An exposed protein strand poses a particular chemical problem: its backbone offers hydrogen bonds to almost any partner strand, so a binder must rely on side chains to tell it apart. The target here, Mob protein from Agrobacterium, presented such a strand amid loops and helices bearing both charged and oily groups. Every structure and binding effect described here was computed, not measured.

The target sequence, possibly one domain of the protein: MHDTFTSIAVTSIKGRNTSFIFEEARRDFAACLHVEAPRPPVVVYGVDIDRVEAMHDAAAADARTVPKGGKERRVRQDQHTLMTVVASHPLTMEEVAADPAKRAEAERWEAMTVDWLRGLYGEGLVSVVRHEDESRWHVHAYILPRDREMKAACLHPGLVAKAEIIAAGRGGTRGPPRRSGENRRGRA

The starting design, a 65-residue minibinder: QSRLTITVRATVETDEGPDPLGDELAALLERNDPADEARIAELMDLLLEKYDTVTPIFGFRTTYQ

Predicted complex (target, then binder):
């Protein structure tokens, strides 16, 4: 019998708040005073944080809303234009350092989690990083909406419910859609 | 014969603490019923109009036997 517990937090970020998100992710000194011994993030998929910020700012500058019967408008700074996902494994960085088998487990989980996120968000997923200066093995993912309005709120609920397929260890062969229409077997 | 058991627990946090709409959203996310997709989207839109951040947090427990 094999049990795995994963915590997934999915947050939409307003455009006016994104600079702080990226400053904290880079471990810029003034933005990460809560971290005792900050370390640079490790890129595990996609681009580094500086590139994510550049891509976000360029896309947000180009994004437009089209109100019903109205003219095109620039997106407002209070629109949610970035989505972040924090995925956490129950193992601590200390446990991983002490035991190579636990490190292999965390790395396998990380690869499966990246595959799950790629299936959900496709080209919208631009980066996944790991912070090694906090207690648990965890990754932060950055998703840029691909629609003309760059609306992060439309990426949110329901998509995470499909995570159950990836968390079951079946990633890497298909995307994360449900494997069947019969949900009863998953509850036995 | 192998069986896969998946358990989803959900909470919804906002930047200003709990909200009854967030509690309803969490309950719907836990049920994972496709019939609720429209209500889930509506609740998310309402919460994002009210708060700077809305964060569904999911816990998954996978048991492979």
């Amino acid at each position: 019998m094999h049990d795995t517990f994963t915590s997934i937090a999915v947050t939409s970020i307003k455009g006016r708040n994104t600079s702080f998100i990226f400053e904290e992710a880079r471990r810029d000194f003034a933005a990460c005073l809560h971290v005792e011994a900050p370390r640079p993030p490790v890129v595990v998929y996609g681009v580094d944080i500086d590139r994510v910020e550049a891509m976000h700012d360029a896309a947000a500058a180009d994004a437009r809303t089209v109100p019903k019967g109205g003219k095109e408008r620039r997106v407002r700074q209070d629109q949610h234009t970035l989505m972040t996902v924090v995925a956490s494994h129950p193992l601590t960085m200390e446990e991983v350092a002490a035991d190579p088998a636990k490190r292999a487990e965390a790395e396998r989980w990380e690869a499966m989690t990246v595959d799950w996120l790629r299936g959900l968000y496709g080209e919208g997923l631009v980066s996944v990083v790991r912070h090694e200066d906090e207690s648990r093995w965890h990754v932060h993912a950055y998703i840029l909406p691909r629609d003309r309005e760059m609306k992060a709120a439309c990426l949110h609920p329901g998509l995470v419910a499909k995570a159950e397929i990836i968390a079951a260890g079946r990633g890497g062969t298909r995307g994360p859609p449900r494997r069947s229409g019969e949900n009863r077997r998953g509850r036995a | 014969q192998s069986r896969l058991t998946i358990t989803v627990r959900a909470t919804v946090e906002t930047d200003e603490g709990p909200d009854p709409l967030g509690d309803e959203l969490a309950a719907l996310l836990e049920r994972n019923d496709p019939a609720d997709e429209a209500r889930i989207a509506e609740l998310m839109d309402l919460l994002l109009e009210k708060y700077d951040t809305v964060t569904p947090i999911f816990g998954f427990r996978t048991t492979y036997q």

At the outset, the binder's second strand lay along the target's, with binder Pro56, Phe58 and Phe60 making backbone hydrogen bonds to target Val10, Ile8 and Thr6. The binder's second helix rested against target His80, Ala153, His156 and Pro157. In the connecting loop, binder Asp52 formed salt bridges with target Lys14 and Arg16.

Carrying D52M and F58M, the first variant was predicted to bind the target far less readily, so the starting design remained the running best. The variant could not be placed reliably on the target. Methionine cannot form the salt bridges of binder Asp52 and lacks the ring that binder Phe58 set against target Val160, so either substitution might have been responsible.

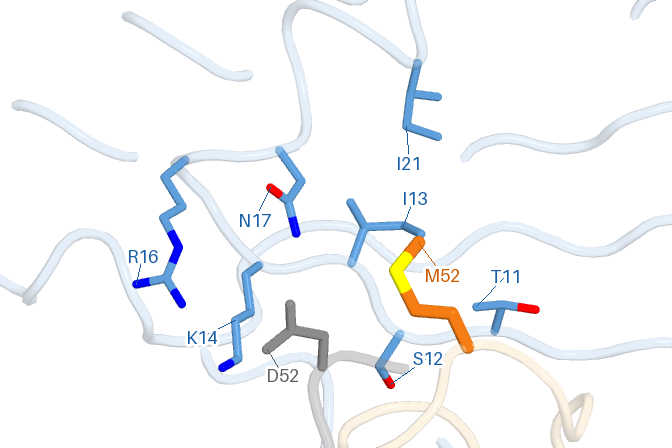
D52M overlaid on the earlier design's pose near target Lys14 and Arg16, with the old side chain gray, the new one orange and target residues blue. In every panel, a dashed line is a polar contact in that particular model; a bond that most other predictions lack is treated as absent in the text.

With D45A and G59D made, recognition of the target was predicted to improve. Binder Gly59, in the second strand, had only grazed target Phe5 and Thr6, whereas aspartate hydrogen-bonded to target Ser7. Binder position 45 had no stable contact either way, making the new bond the likelier explanation, although the binder also shifted and its Ile40 left target Pro157. Both substitutions were carried forward.

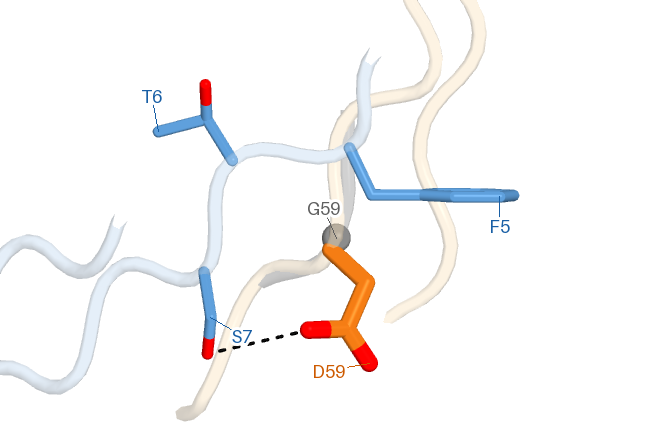
G59D beside target Phe5, Thr6 and Ser7.

The predicted consequence of E37D and A41D was essentially preserved binding. Neither position, both in the binder's second helix, held on to the target before or after. Some packing against target Val160 and Glu164 disappeared elsewhere at little apparent cost, and the running best was unchanged.

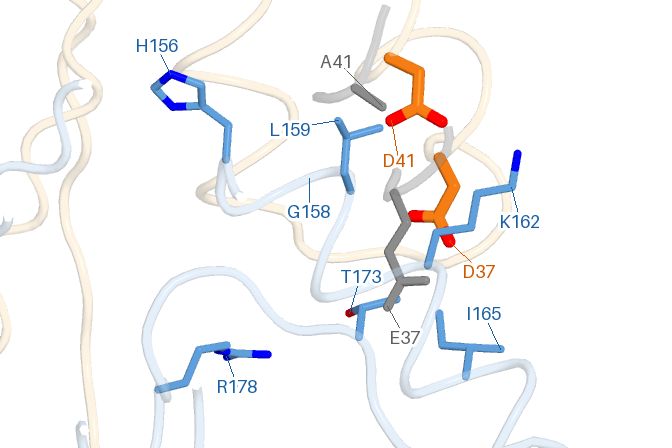
E37D and A41D with target His156, Gly158, Leu159 and Lys162.

Given R9Y and F58M, the binder was expected to bind less readily, and neither was kept. Tyr9, in its first strand, only brushed target Phe5. In a shifted pose, binder Met58 retained the backbone bond to target Ile8 but lost phenylalanine's packing against target Val160, suggesting that a flexible chain filled this space less well than a ring.

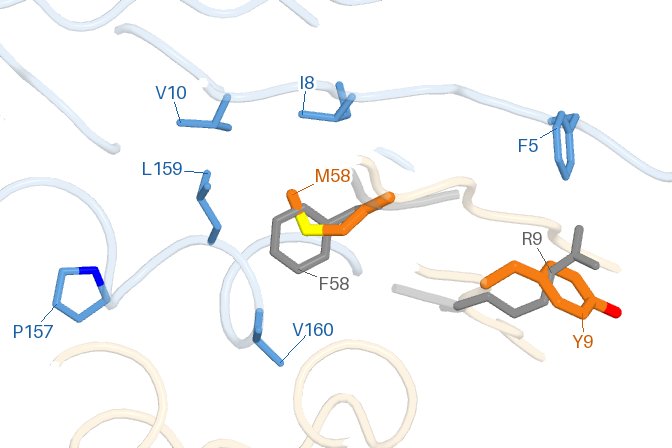
F58M and R9Y with target Phe5, Ile8 and Val160.

When P34R and D52N were made, predicted recognition deteriorated sharply, and the variant was dropped. No dependable bound arrangement emerged. Binder Pro34, in the second helix, had made no lasting contact, so suspicion fell on binder position 52, where asparagine kept aspartate's shape without its attraction to target Lys14 and Arg16. An effect on the helix could not be excluded.

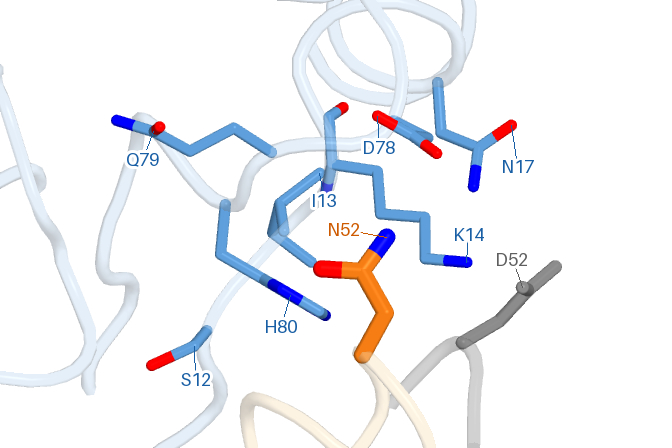
D52N overlaid on the earlier design's pose near target Lys14, Asn17 and His80.

S2A and N32D left computed binding about where it was. Both sat in binder loops: position 2 stayed free of the target, while position 32 went from skimming target Ala161 to resting against target Val160. Binder Phe60 meanwhile lost that same valine, so the changes may have cancelled out. The running best stood.

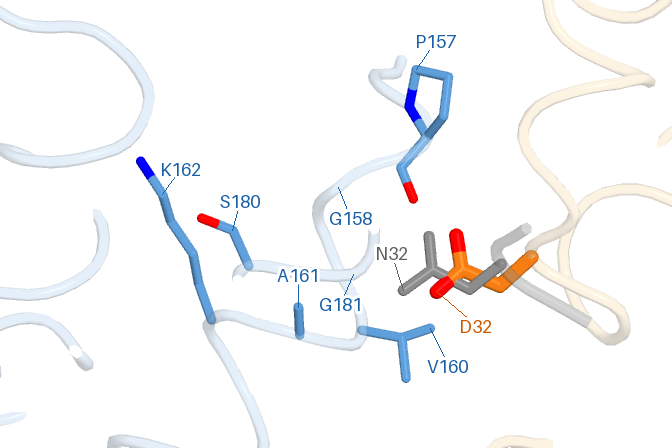
N32D near target Val160, Ala161 and Lys162.

Bearing L29I and E37R, the binder was modelled as binding less readily, and the pair was set aside. Both helical positions actually gained contacts, binder Ile29 with target Val160 and binder Arg37 with target Ala161. Elsewhere, binder Ile6 changed partners and binder Phe60 lost target Val160, but the contacts did not clearly explain the decline.

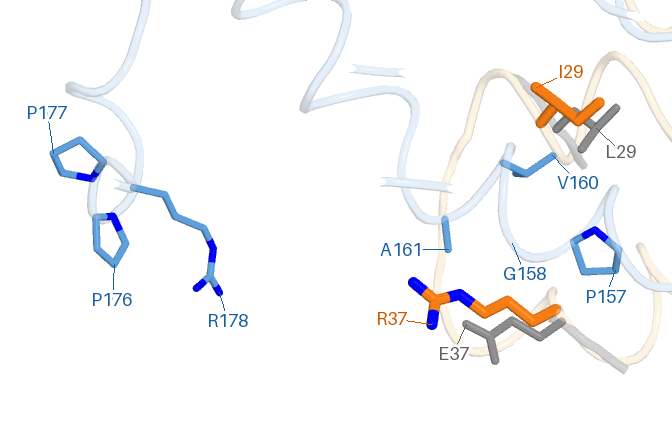
E37R and L29I near target Val160 and Ala161.

Once I40Y and P56I were made, recognition was predicted to improve. In the binder's second helix, Tyr40 reached where isoleucine had not, lying against target Pro157, Gly158 and Leu159 and hydrogen-bonding to the proline's backbone. Binder Ile56 kept the strand bond to target Val10 and added packing against target His156 and Pro157. The binder shifted, its first strand meeting target Ile166 and Arg170. Fuller coverage of the target's loop plausibly helped, and this variant became the running best.

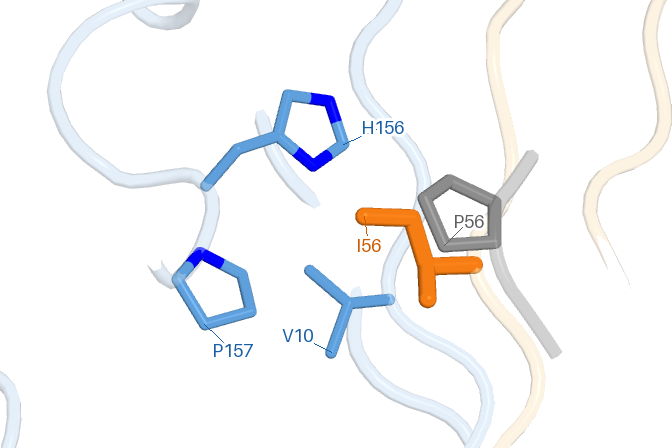
P56I with target Val10, His156 and Pro157.

The modelled result of Y51I and F58L was greatly weakened binding, and both were discarded. In the binder's loop, Ile51 lost the backbone hydrogen bond that tyrosine had made to target His80, and neighbouring bonds to target Lys14 and His80 went too. Binder Leu58 remained paired with target Ile8 but no longer packed against target Pro157 and Ile165. Either aromatic ring could have been important.

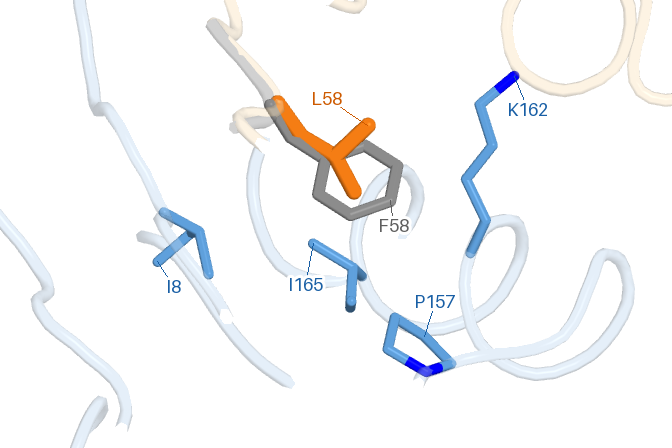
F58L among target Ile8, Pro157 and Ile165.

With M44V and T53E, the binder was predicted to bind far less readily, so the running best held. Both positions kept their partners, binder Val44 against target His156 and binder Glu53 against target Ile13. Between them, however, binder Leu48, Glu49 and Tyr51 lost backbone bonds to target His80 or Lys14. Perhaps valine, a poor helix former, or the new charge on the strand displaced this stretch.

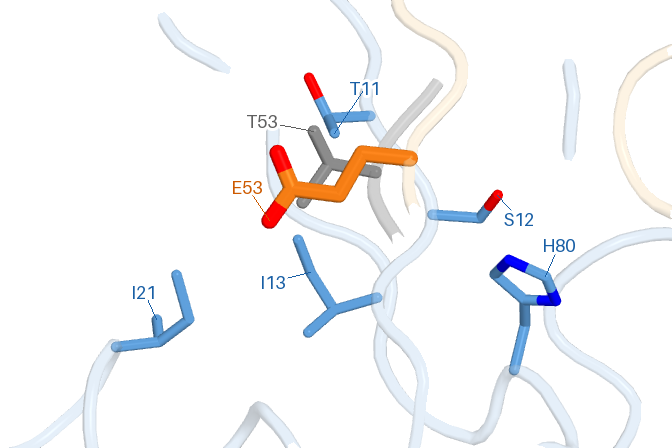
T53E near target Thr11, Ile13 and His80.

On making I56P and I57V in the binder's second strand, computed recognition deteriorated, and neither was retained. Restoring proline preserved the backbone bond to target Val10 but gave up packing against target His156 and Pro157, while bonds to target Lys14 were lost nearby. Binder Val57 sat more firmly against target Ala9 than isoleucine had, apparently without compensating.

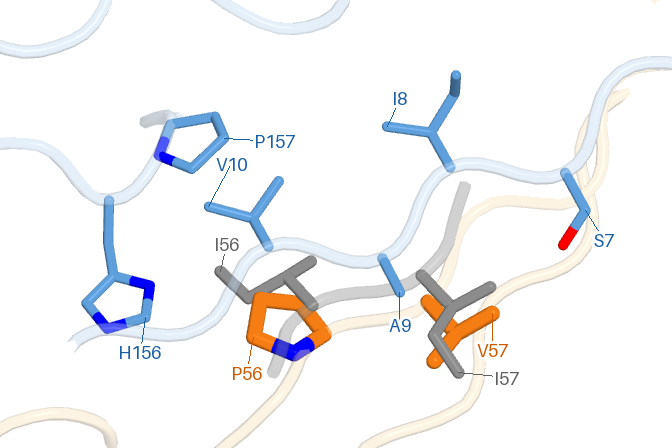
I56P and I57V with target Ala9, Val10, His156 and Pro157.

The predicted consequence of L4D and D52H was strengthened binding. Binder His52 surrendered the salt bridges but kept the backbone bond to target Lys14, reached target Phe20 and hydrogen-bonded to the backbone of target Asn17. In the binder's first strand, Asp4 touched target His2, which leucine had not. Negative charge at binder position 52 was thus dispensable, perhaps because a polar ring offered a fit that methionine and asparagine could not. Both substitutions joined the running best.

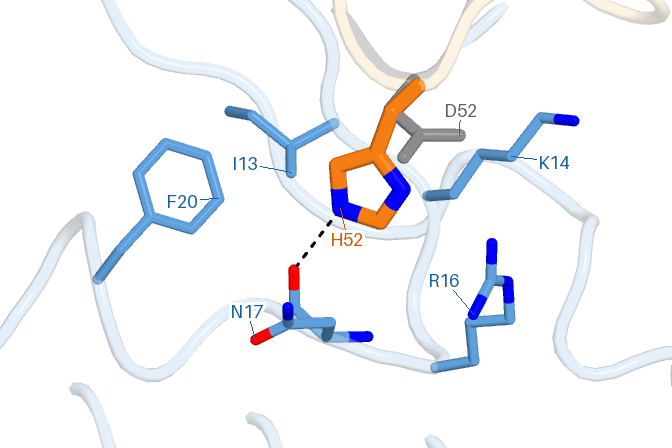
D52H with target Lys14, Arg16, Asn17 and Phe20.

Carrying V8A and M44F, the binder was expected to bind less readily, and the variant went no further. Alanine at binder position 8 fell short of target Ile166, which valine had reached. Binder Phe44 exchanged target His156 for Ala153 and Pro157, while binder Tyr40, Ile56 and Phe58 each lost a contact with that target loop. The larger ring may have crowded its neighbours.

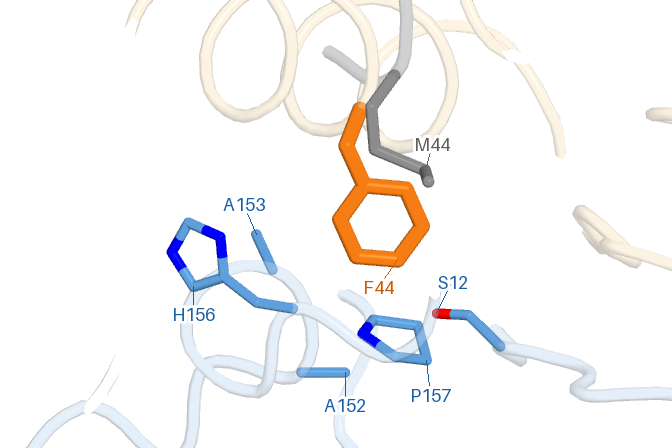
M44F near target Ala153, His156 and Pro157.

With D4I and I6K made in the binder's first strand, recognition was predicted to deteriorate, leaving the running best in place. Binder Ile4 lost aspartate's contact with target His2, and binder Lys6 lost isoleucine's glancing contact with target Arg170. Repulsion between lysine and arginine was one possible cause.

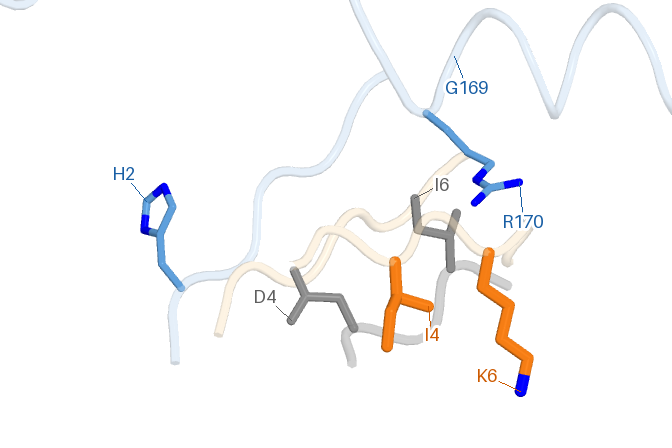
D4I and I6K with target His2, Gly169 and Arg170.

Y40R and V54R resulted in much weaker predicted binding and were not adopted. The complex was too uncertain to read new contacts from. Replacing binder Tyr40 removed the ring that had covered target Pro157 through Leu159. Binder Val54 had paired with the backbone of target Ser12, and arginine there may have brought unwelcome bulk and charge near target Lys14.

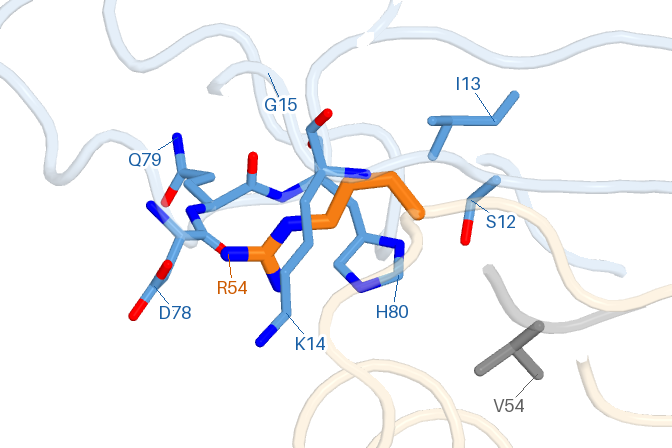
V54R overlaid on the earlier design's pose near target Ser12, Lys14 and His80.

Given L29W and I56Q, the binder was predicted to bind more readily. Leu29, in its first helix, had only skimmed the target; tryptophan lay against target Leu159, Lys162 and Ile165 and hydrogen-bonded to the backbone of target Gly158. Binder Gln56 kept the strand pairing and added hydrogen bonds to target His156 and the backbone of target Pro157. Both side chains combined packing with polar bonding, which seemed to suit this partly polar surface, and both entered the running best.

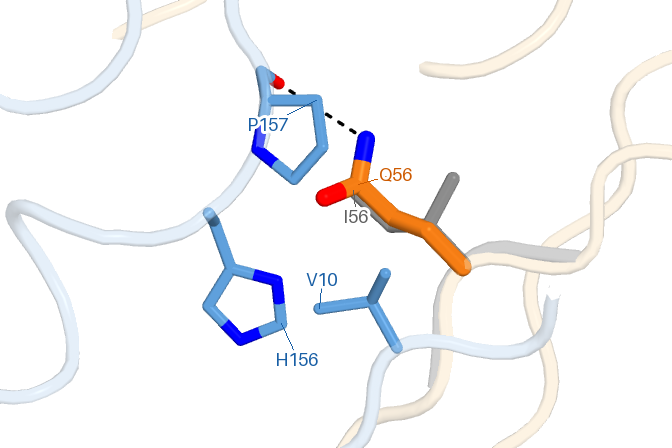
I56Q with target Val10, His156 and Pro157.

When H52D and Q56I restored earlier residues, modelled recognition deteriorated, so neither was kept. Binder Asp52 regained its salt bridges but lost target Phe20 and the hydrogen bond to target Asn17. Binder Ile56 still touched target His156 but could not supply glutamine's side-chain hydrogen bonds. The cost could have come from either position or both.

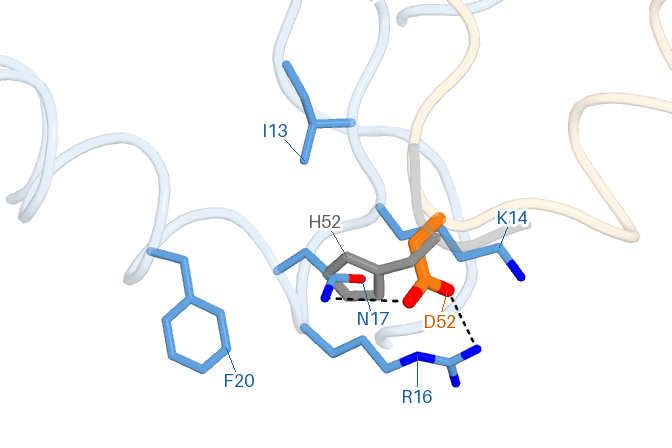
H52D with target Lys14, Arg16, Asn17 and Phe20.

The computed consequence of D59W and F60Y was weakened binding, and the running best stood. In the binder's second strand, Trp59 packed against target Ser7, which aspartate by then only grazed. Binder Tyr60 gained target Ile166 and a bond to the backbone of target Ile165, but lost target Phe5 and Ser7. That trade may have been unfavorable, though the contacts gave no clear answer.

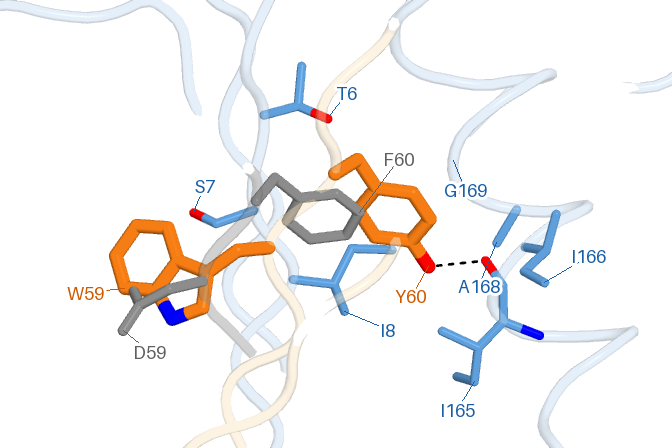
F60Y and D59W with target Ser7, Ile8, Ile165 and Ile166.

The best design overall was the variant that introduced L29W and I56Q. Relative to the start it carried L4D, L29W, I40Y, D45A, D52H, P56Q and G59D, and it was predicted to bind far better, with a confidently modelled interface.

Its sequence: QSRDTITVRATVETDEGPDPLGDELAALWERNDPADEARYAELMALLLEKYHTVTQIFDFRTTYQ

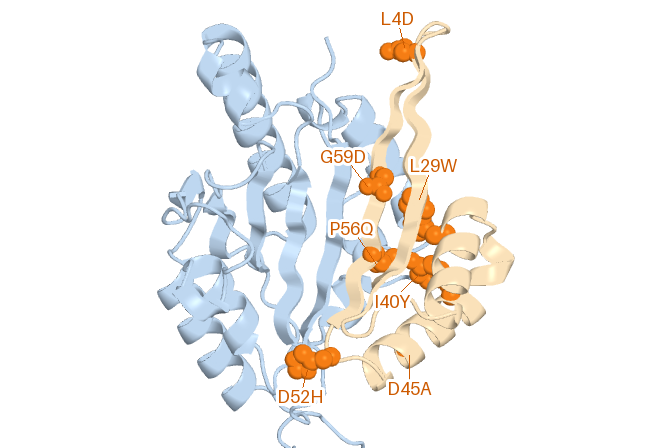
The whole final complex, with the target pale blue, the binder pale orange and side chains that differ from the start as orange spheres.

Taken together, the predictions favored a binder strand paired through positions 52, 54, 56, 58 and 60 with the backbone of target Lys14, Ser12, Val10, Ile8 and Thr6. Along it, they favored histidine at 52 to reach target Asn17 and Phe20, glutamine at 56 to bond with target His156 and Pro157, and phenylalanines at 58 and 60 to span target Ile8 and Ile165. On the binder's helices, they favored aromatic hydrogen-bond donors, Trp29 and Tyr40, around target Pro157 through Leu159, with flexible Met44 against target His156.

Because substitutions came in pairs, each preference remained an inference. The predictions argued against methionine or asparagine at binder position 52, losing the ring at 58, arginines at 40 and 54, and disturbing the backbone bonds from binder residues 48 through 52 to target Lys14 and His80. Extra contact alone was not enough: the favored designs added packing and hydrogen bonds together while keeping the strands paired.